# A helical minibinder against a Ratteibacteria nucleotidyltransferase domain

The target is a polymerase beta nucleotidyltransferase domain-containing protein from Candidatus Ratteibacteria, possibly just one domain of it. Its site is mostly helical, with hydrophobic side chains lying beside a run of glutamates. All structures and outcomes here are computed rather than measured, and may not reflect real binding.

Target sequence: MKEKERELLEELKIAFAKERDIIALYLFGSATTNLFSTHSDIDLAILLEEPFNYRRTLLLSAQASLILKKDNIDLLALNTTPLFLTYRILREGKLLFCQDEEILSNFVESILQQYFDFKPDLESYYQDFQYSFKKAYGNR

Starting binder, 75 residues: MSLLEEVLEEFTEEQLEEYEEFMEEVEEDGESPEEVKEFLEEALEELLEEYGLSPQIAAIMLRKMLRRLKEARNQ

The two are predicted to dock like this:
């Protein structure tokens, strides 16, 4: 990534972090095929606070275009992105910032549940740990 | 370097302090910190190796697990 693009991305990160409804901002690579956009070297995705408003995404896309000094930046809203592409971004993308880790982690957990028919193995570990703790602690 | 150690590199100093405080509380309660670490290692193996999530996301998920465990202990 060129030095000037890095500087503009930093400006974008600072500007978007002031918008409290932007939960997370991702950069994802153009080295993999972006089936939804071929007009930009910079692929960006956001997770917005609920309730989702697609007009908000359009507004933020325009702001990103101005800040990055590029035409036609189209932000991908993870809130409505197809499951396979969302999962790909979670694996291959770079998280630029996150303003609410509880919301982001709940979103990731939901994606894993939907994509893999994921049973909550983390929930099972939590329950087993809680049981072991009560057994070790409770009669002493 | 274990998966847990790798993921902990994504933690800030404050987050590492919270992690260490949690492990001290586990030991004070008569639980084994090593057993908790093994539990976390197994979860991270799933997140990183089976699901292929990035270390950044795995760290966020690990902090979620730690928050849940802390909440359970306070009930």

The binder begins with Tyr51 on helix 3 against the target's Leu112 and Phe116, and with helix 4 supplying the other main contacts. Each variant is compared with the baseline, the best design up to that point.

## The end of helix 3 and the length of helix 4

With tryptophan in place of Tyr51 and arginine in place of Gln56, predicted binding is reduced. In the baseline, Tyr51 makes a backbone hydrogen bond to the target's Tyr87, while Gln56 lies against the target's Leu95 and hydrogen-bonds to its backbone. The variant cannot be placed reliably, so neither the larger ring nor the new charge can be singled out.

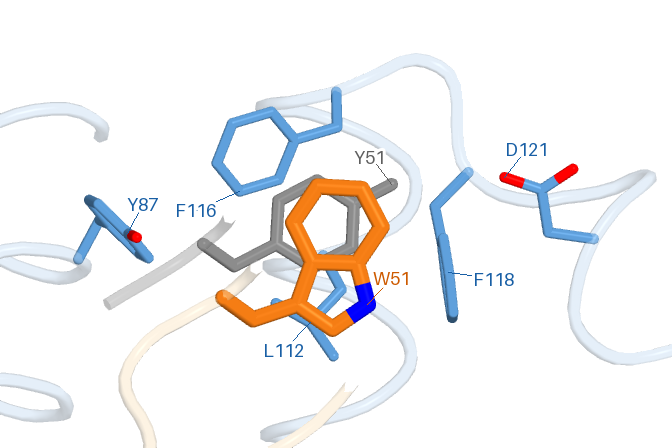
Tryptophan in place of Tyr51 near the target's Tyr87, Leu112 and Phe116, with the old side chain gray, the new one orange and target residues blue. Here and below, any dashes link polar atoms that lie close in one sampled model; the text goes by what most predictions agree on, which may be fewer bonds.

Leucine in place of Glu50, with proline in place of Ala72, is predicted to be detrimental. Glu50 only grazes the target's Tyr87, and neither new residue makes a lasting contact. Proline may disturb the end of helix 4, but the contacts do not explain the loss.

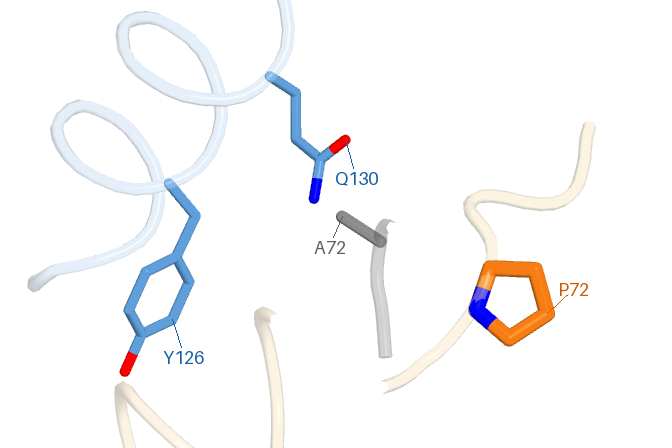
Proline in place of Ala72, with the target's Tyr126 and Gln130.

The binder carrying lysine in place of Arg63 and histidine in place of Arg73 underperforms the baseline in the prediction. Arg63 forms a salt bridge with the target's Glu101, whereas Arg73 has no stable partner. Lysine keeps the charge but has less reach, which could matter, though the variant's position is too uncertain to tell.

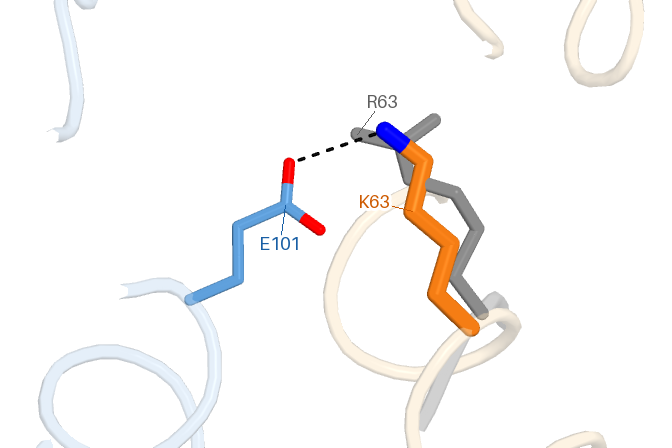
Lysine in place of Arg63, with the target's Glu101.

The variant with lysine in place of Gln56 and tyrosine in place of Leu69 is dropped, with far weaker predicted binding. Gln56 engages the target's Leu95 in the baseline, while Leu69 has no regular contact. No dependable binding arrangement emerges after the edits.

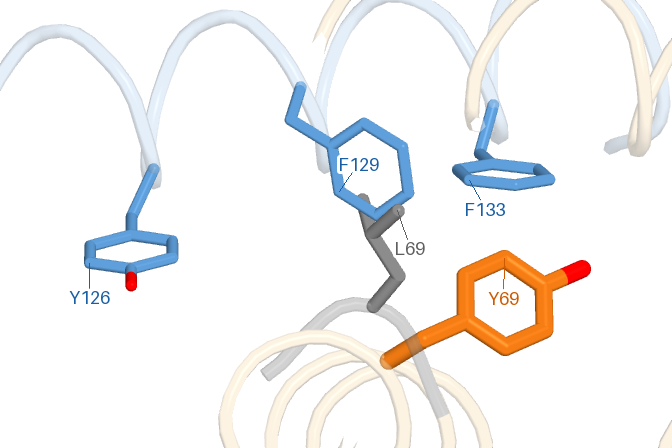
Tyrosine in place of Leu69, with the target's Tyr126, Phe129 and Phe133.

Predicted binding falls sharply with glutamine in place of Tyr51 and asparagine in place of Arg73. The variant's placement is unresolved. Since Arg73 has no steady partner, the likelier cause is removing the ring that covers the target's Leu112 and Phe116.

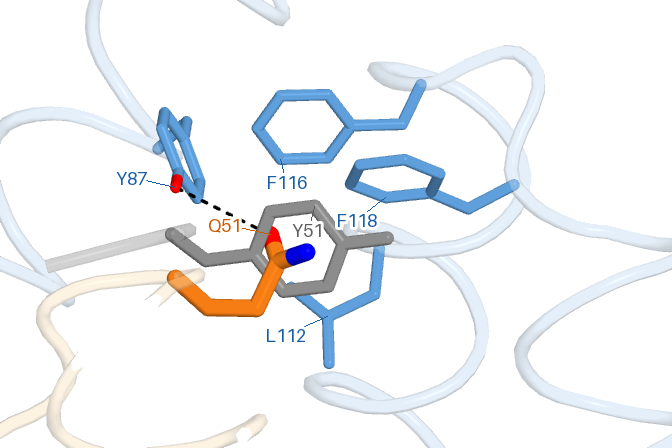
Glutamine in place of Tyr51, with the target's Tyr87, Leu112, Phe116 and Phe118.

Lysine in place of Arg68, on its own, is predicted to harm binding. Arginine brushes the target's Glu109, and lysine loses even that. The longer side chain and broad guanidinium group may be better able to reach this acidic patch.

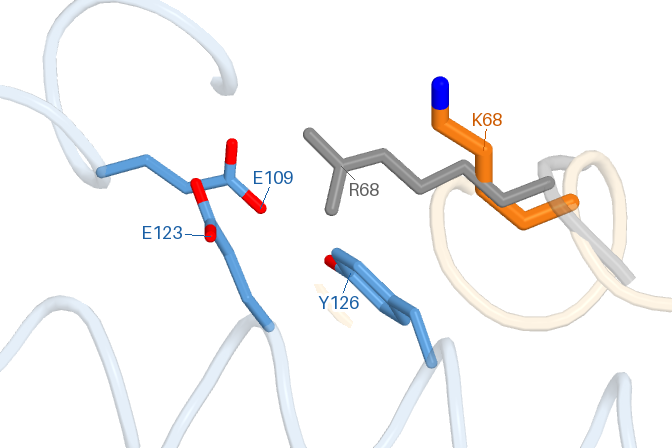
Lysine in place of Arg68, with the target's Glu109, Glu123 and Tyr126.

## The middle of helix 3 and the Leu95 strand

The binder with serine in place of Ala43 is predicted to outperform the baseline, and replaces it. Neither side chain holds a contact with the target. The binder shifts on the site, but no direct interaction at this position accounts for the gain.

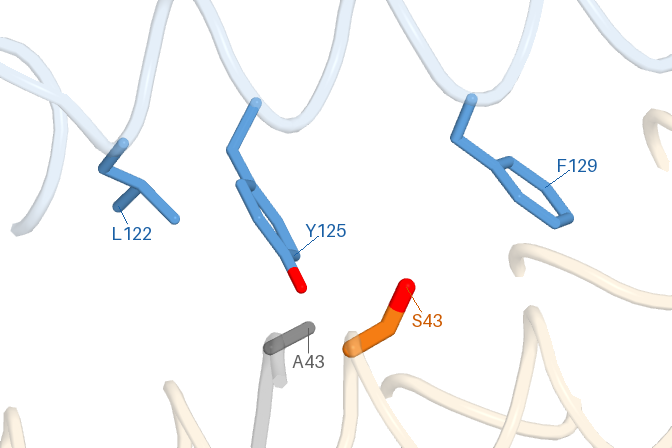
Serine in place of Ala43, with the target's Leu122, Tyr125 and Phe129.

The variant with glutamate in place of Ser43 brings no predicted gain or loss, so serine stays. The longer side chain just reaches the target's Asp121, a like charge that offers little attraction.

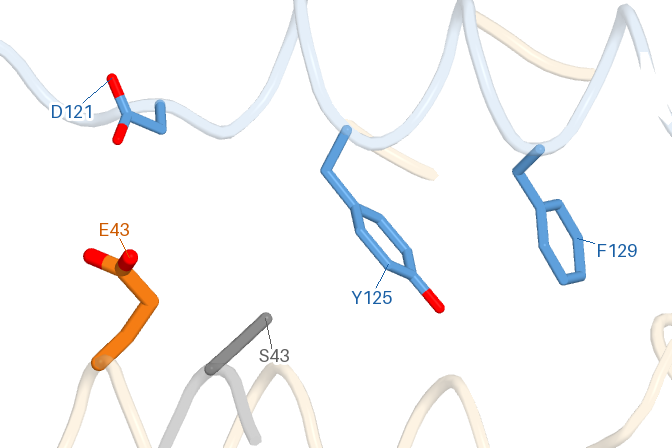
Glutamate in place of Ser43, with the target's Asp121, Tyr125 and Phe129.

With lysine in place of Gln56 as the only edit, predicted binding is greatly reduced. Glutamine's hydrogen bond and contact with the target's Leu95 give way to a complex that cannot be modelled with confidence. On this baseline, the neutral amide appears to suit the strand much better.

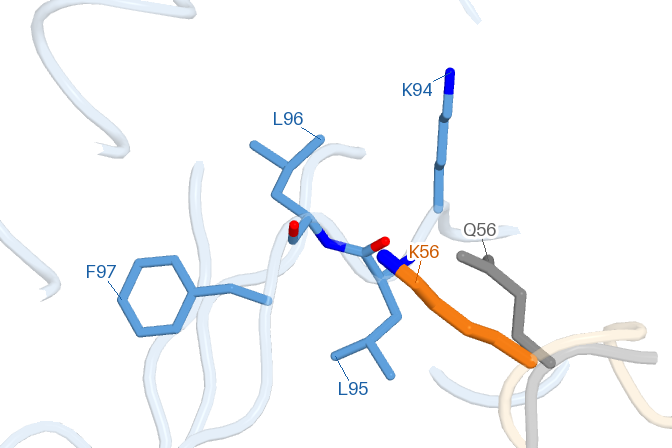
Lysine in place of Gln56, with the variant laid onto the earlier design's pose beside the target's Lys94, Leu95, Leu96 and Phe97.

## The center of helix 4 and its flanks

Asparagine in place of Lys64, with arginine in place of Met65, is predicted to be beneficial, and both edits carry forward. Asn64 stays against the target's Ser105 but gives up lysine's salt bridge to Glu102 and hydrogen bond to Asn106. Arg65 reaches the target's Tyr125, where methionine had no steady contact. As the binder shifts, its Ile60 trades the target's Ser105 for Cys98, its Leu53 leaves Leu112, and its Arg68 loses a salt bridge to Glu109. The new aromatic contact may help offset these losses, but neither edit is isolated.

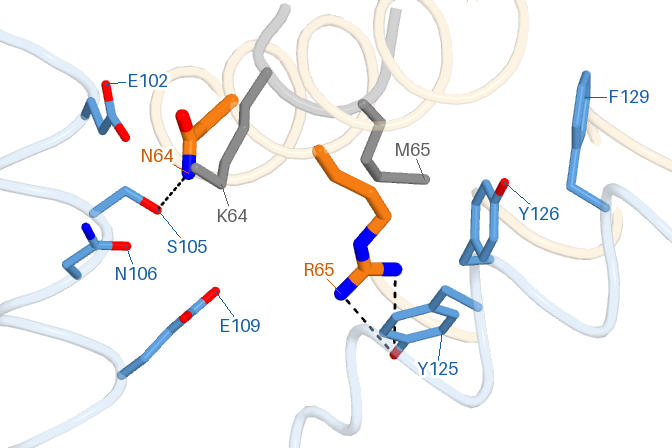
Asparagine in place of Lys64 and arginine in place of Met65, with the target's Glu102, Ser105, Asn106 and Tyr125.

The binder carrying isoleucine in place of Glu46 and phenylalanine in place of Leu53 falls far below the baseline in predicted binding. Yet both sit closer to the target than the old residues: Ile46 against Phe118, and Phe53 among Tyr87, Leu90, Arg91, Val108 and Leu112. The binder moves, bringing its Phe39 to the target's Leu122 and its Arg65 and Arg68 into salt bridges with Glu109. Meanwhile its Ile57 and Ile60 leave the target's Val108 and Cys98. The added bulk may be levering helix 4 out of its seat.

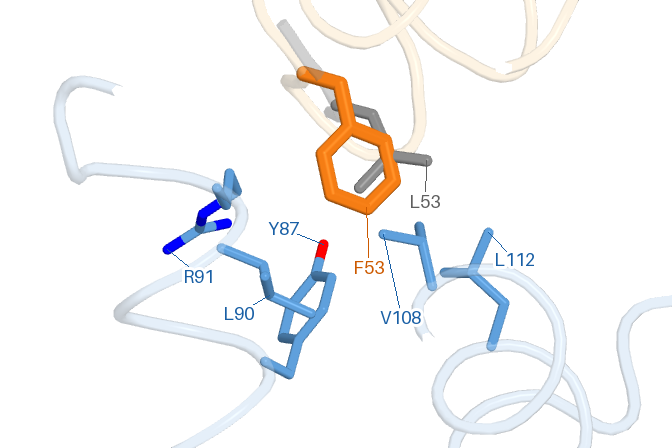
Phenylalanine in place of Leu53, with the target's Tyr87, Leu90, Arg91, Val108 and Leu112.

The variant with lysine in place of Gln56 and arginine in place of Ala72 is about level in predicted binding and is not adopted. Lys56 preserves glutamine's interactions with the target's Leu95, which the binder's Ile57 now also meets. Arg72, like alanine, only skims the target's Tyr126. The cost of Lys56 thus seems to depend on the surrounding sequence.

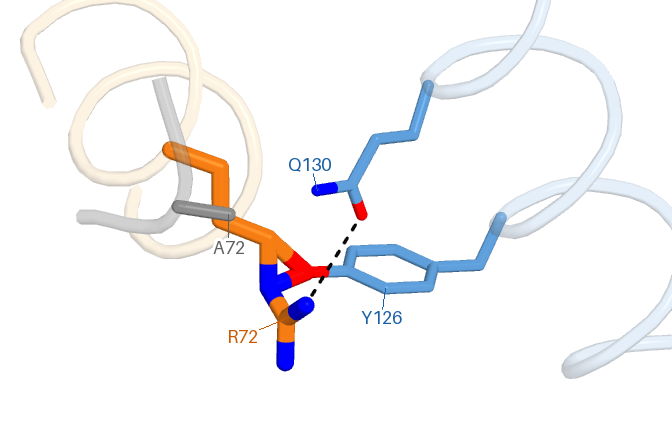
Arginine in place of Ala72, with the target's Tyr126 and Gln130.

With alanine in place of Asn64 and phenylalanine in place of Arg65, predicted binding declines. Alanine loosens the contact with the target's Ser105, while phenylalanine still meets Tyr125. The binder's Arg67 gains a salt bridge to the target's Glu101, evidently without compensating. Polar side chains may suit this acidic surface better.

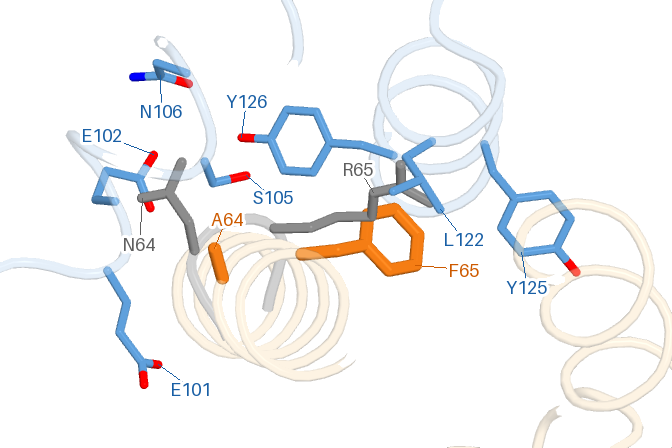
Alanine in place of Asn64 and phenylalanine in place of Arg65, with the target's Glu101, Glu102, Ser105 and Tyr125.

Lysine in place of Arg73 is predicted to be neutral, and the baseline stands. Neither residue engages the target, consistent with a position outside the interface.

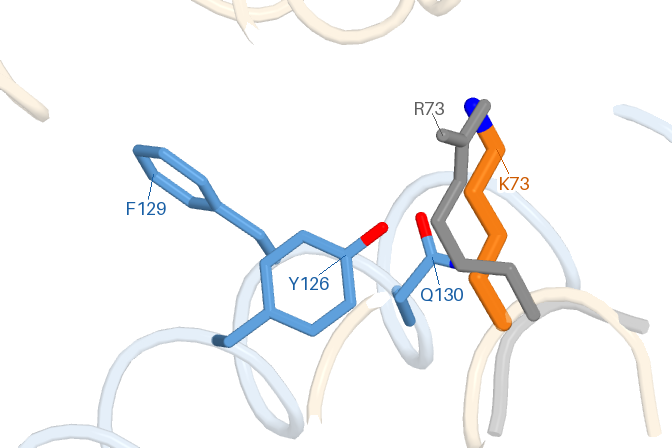
Lysine in place of Arg73, with the target's Tyr126, Phe129 and Gln130.

## Helix 3 and the target's aromatic residues

The binder with isoleucine in place of Phe39 and glutamate in place of Ser43 is predicted to surpass the baseline, and both edits are kept. Phe39 rests on the target's Tyr125, whereas Ile39 also reaches Asp121 and Leu122. Glu43 lies against the target's Phe118, where serine had no partner. The binder resettles, bringing its Phe22 and Glu31 to the target's Tyr126 and its Leu40 to Leu122. Its Gln56 loses the hydrogen bond to Leu95, and its Ile60 leaves Cys98. Smaller, branched isoleucine may let the helices nest more closely. Glu43 alone was neutral on an earlier baseline, but its share here is unknown.

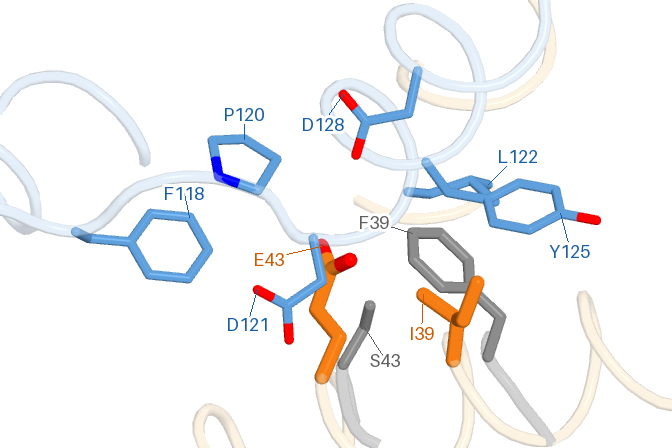
Isoleucine in place of Phe39 and glutamate in place of Ser43, with the target's Phe118, Asp121, Leu122 and Tyr125.

The variant with phenylalanine in place of Tyr51 and lysine in place of Gln56 is rejected, with much weaker predicted binding. Phe51 retains the backbone hydrogen bond to the target's Tyr87 and the contacts with Leu112, Phe116 and Phe118. Lys56 even restores the hydrogen bond to the target's Leu95. These contacts leave the loss unexplained.

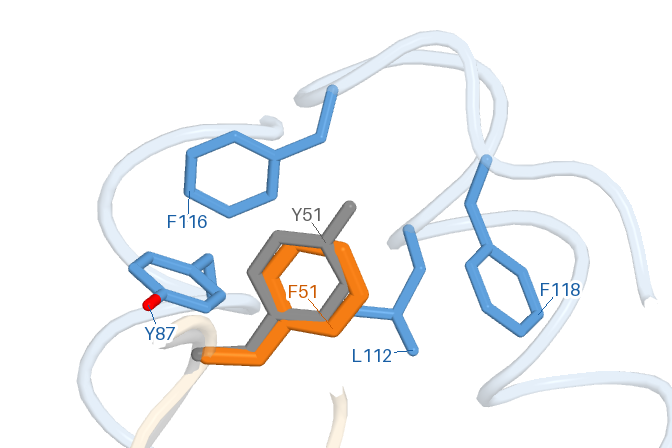
Phenylalanine in place of Tyr51, with the target's Tyr87, Leu112, Phe116 and Phe118.

## What the target wants

The best design differs from the start by Ile39, Glu43, Asn64 and Arg65. It is predicted to bind far better, with a confidently modelled interface.

Final sequence: MSLLEEVLEEFTEEQLEEYEEFMEEVEEDGESPEEVKEILEEELEELLEEYGLSPQIAAIMLRNRLRRLKEARNQ

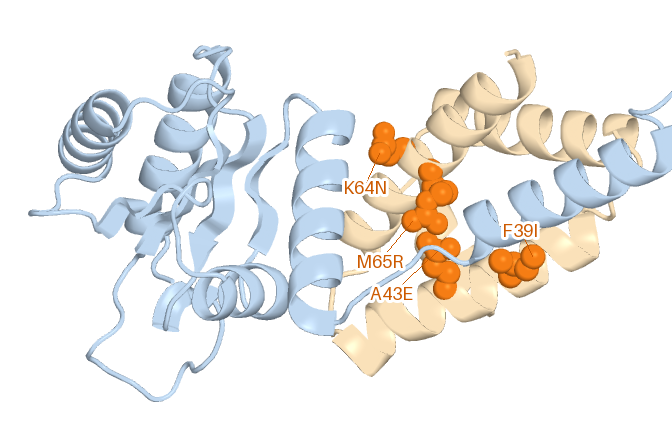
The final complex, with the target pale blue, the binder pale orange and side chains that differ from the start as orange spheres.

The predictions favor hydrophobic coverage along the site. The binder's Tyr51 covers the target's Leu112, Phe116 and Phe118, and its Ile57 and Met61 meet Val108. Binder residues Ile39, Leu40 and Leu69 gather around the target's Leu122, with Phe22, Glu31 and Val36 against Tyr125 or Tyr126.

For the acidic patch, they favor arginines on helix 4. In the final model, binder Arg63 pairs with the target's Glu101, Arg67 with Glu102, Arg65 with Glu109, and Arg68 with Glu109 and Glu123. Among them, the binder's Asn64 hydrogen-bonds to the target's Ser105 and Asn106.

The predictions argue against lysine at binder position 68 and, in most settings, a positive charge in place of Gln56. Replacing Tyr51, adding bulk at 46 and 53, making 64 and 65 nonpolar, and putting proline at 72 also fare poorly, though each comes only from paired edits. Extra contacts alone do not ensure better predicted binding, and the favored edits all come with a shift in how the whole binder sits.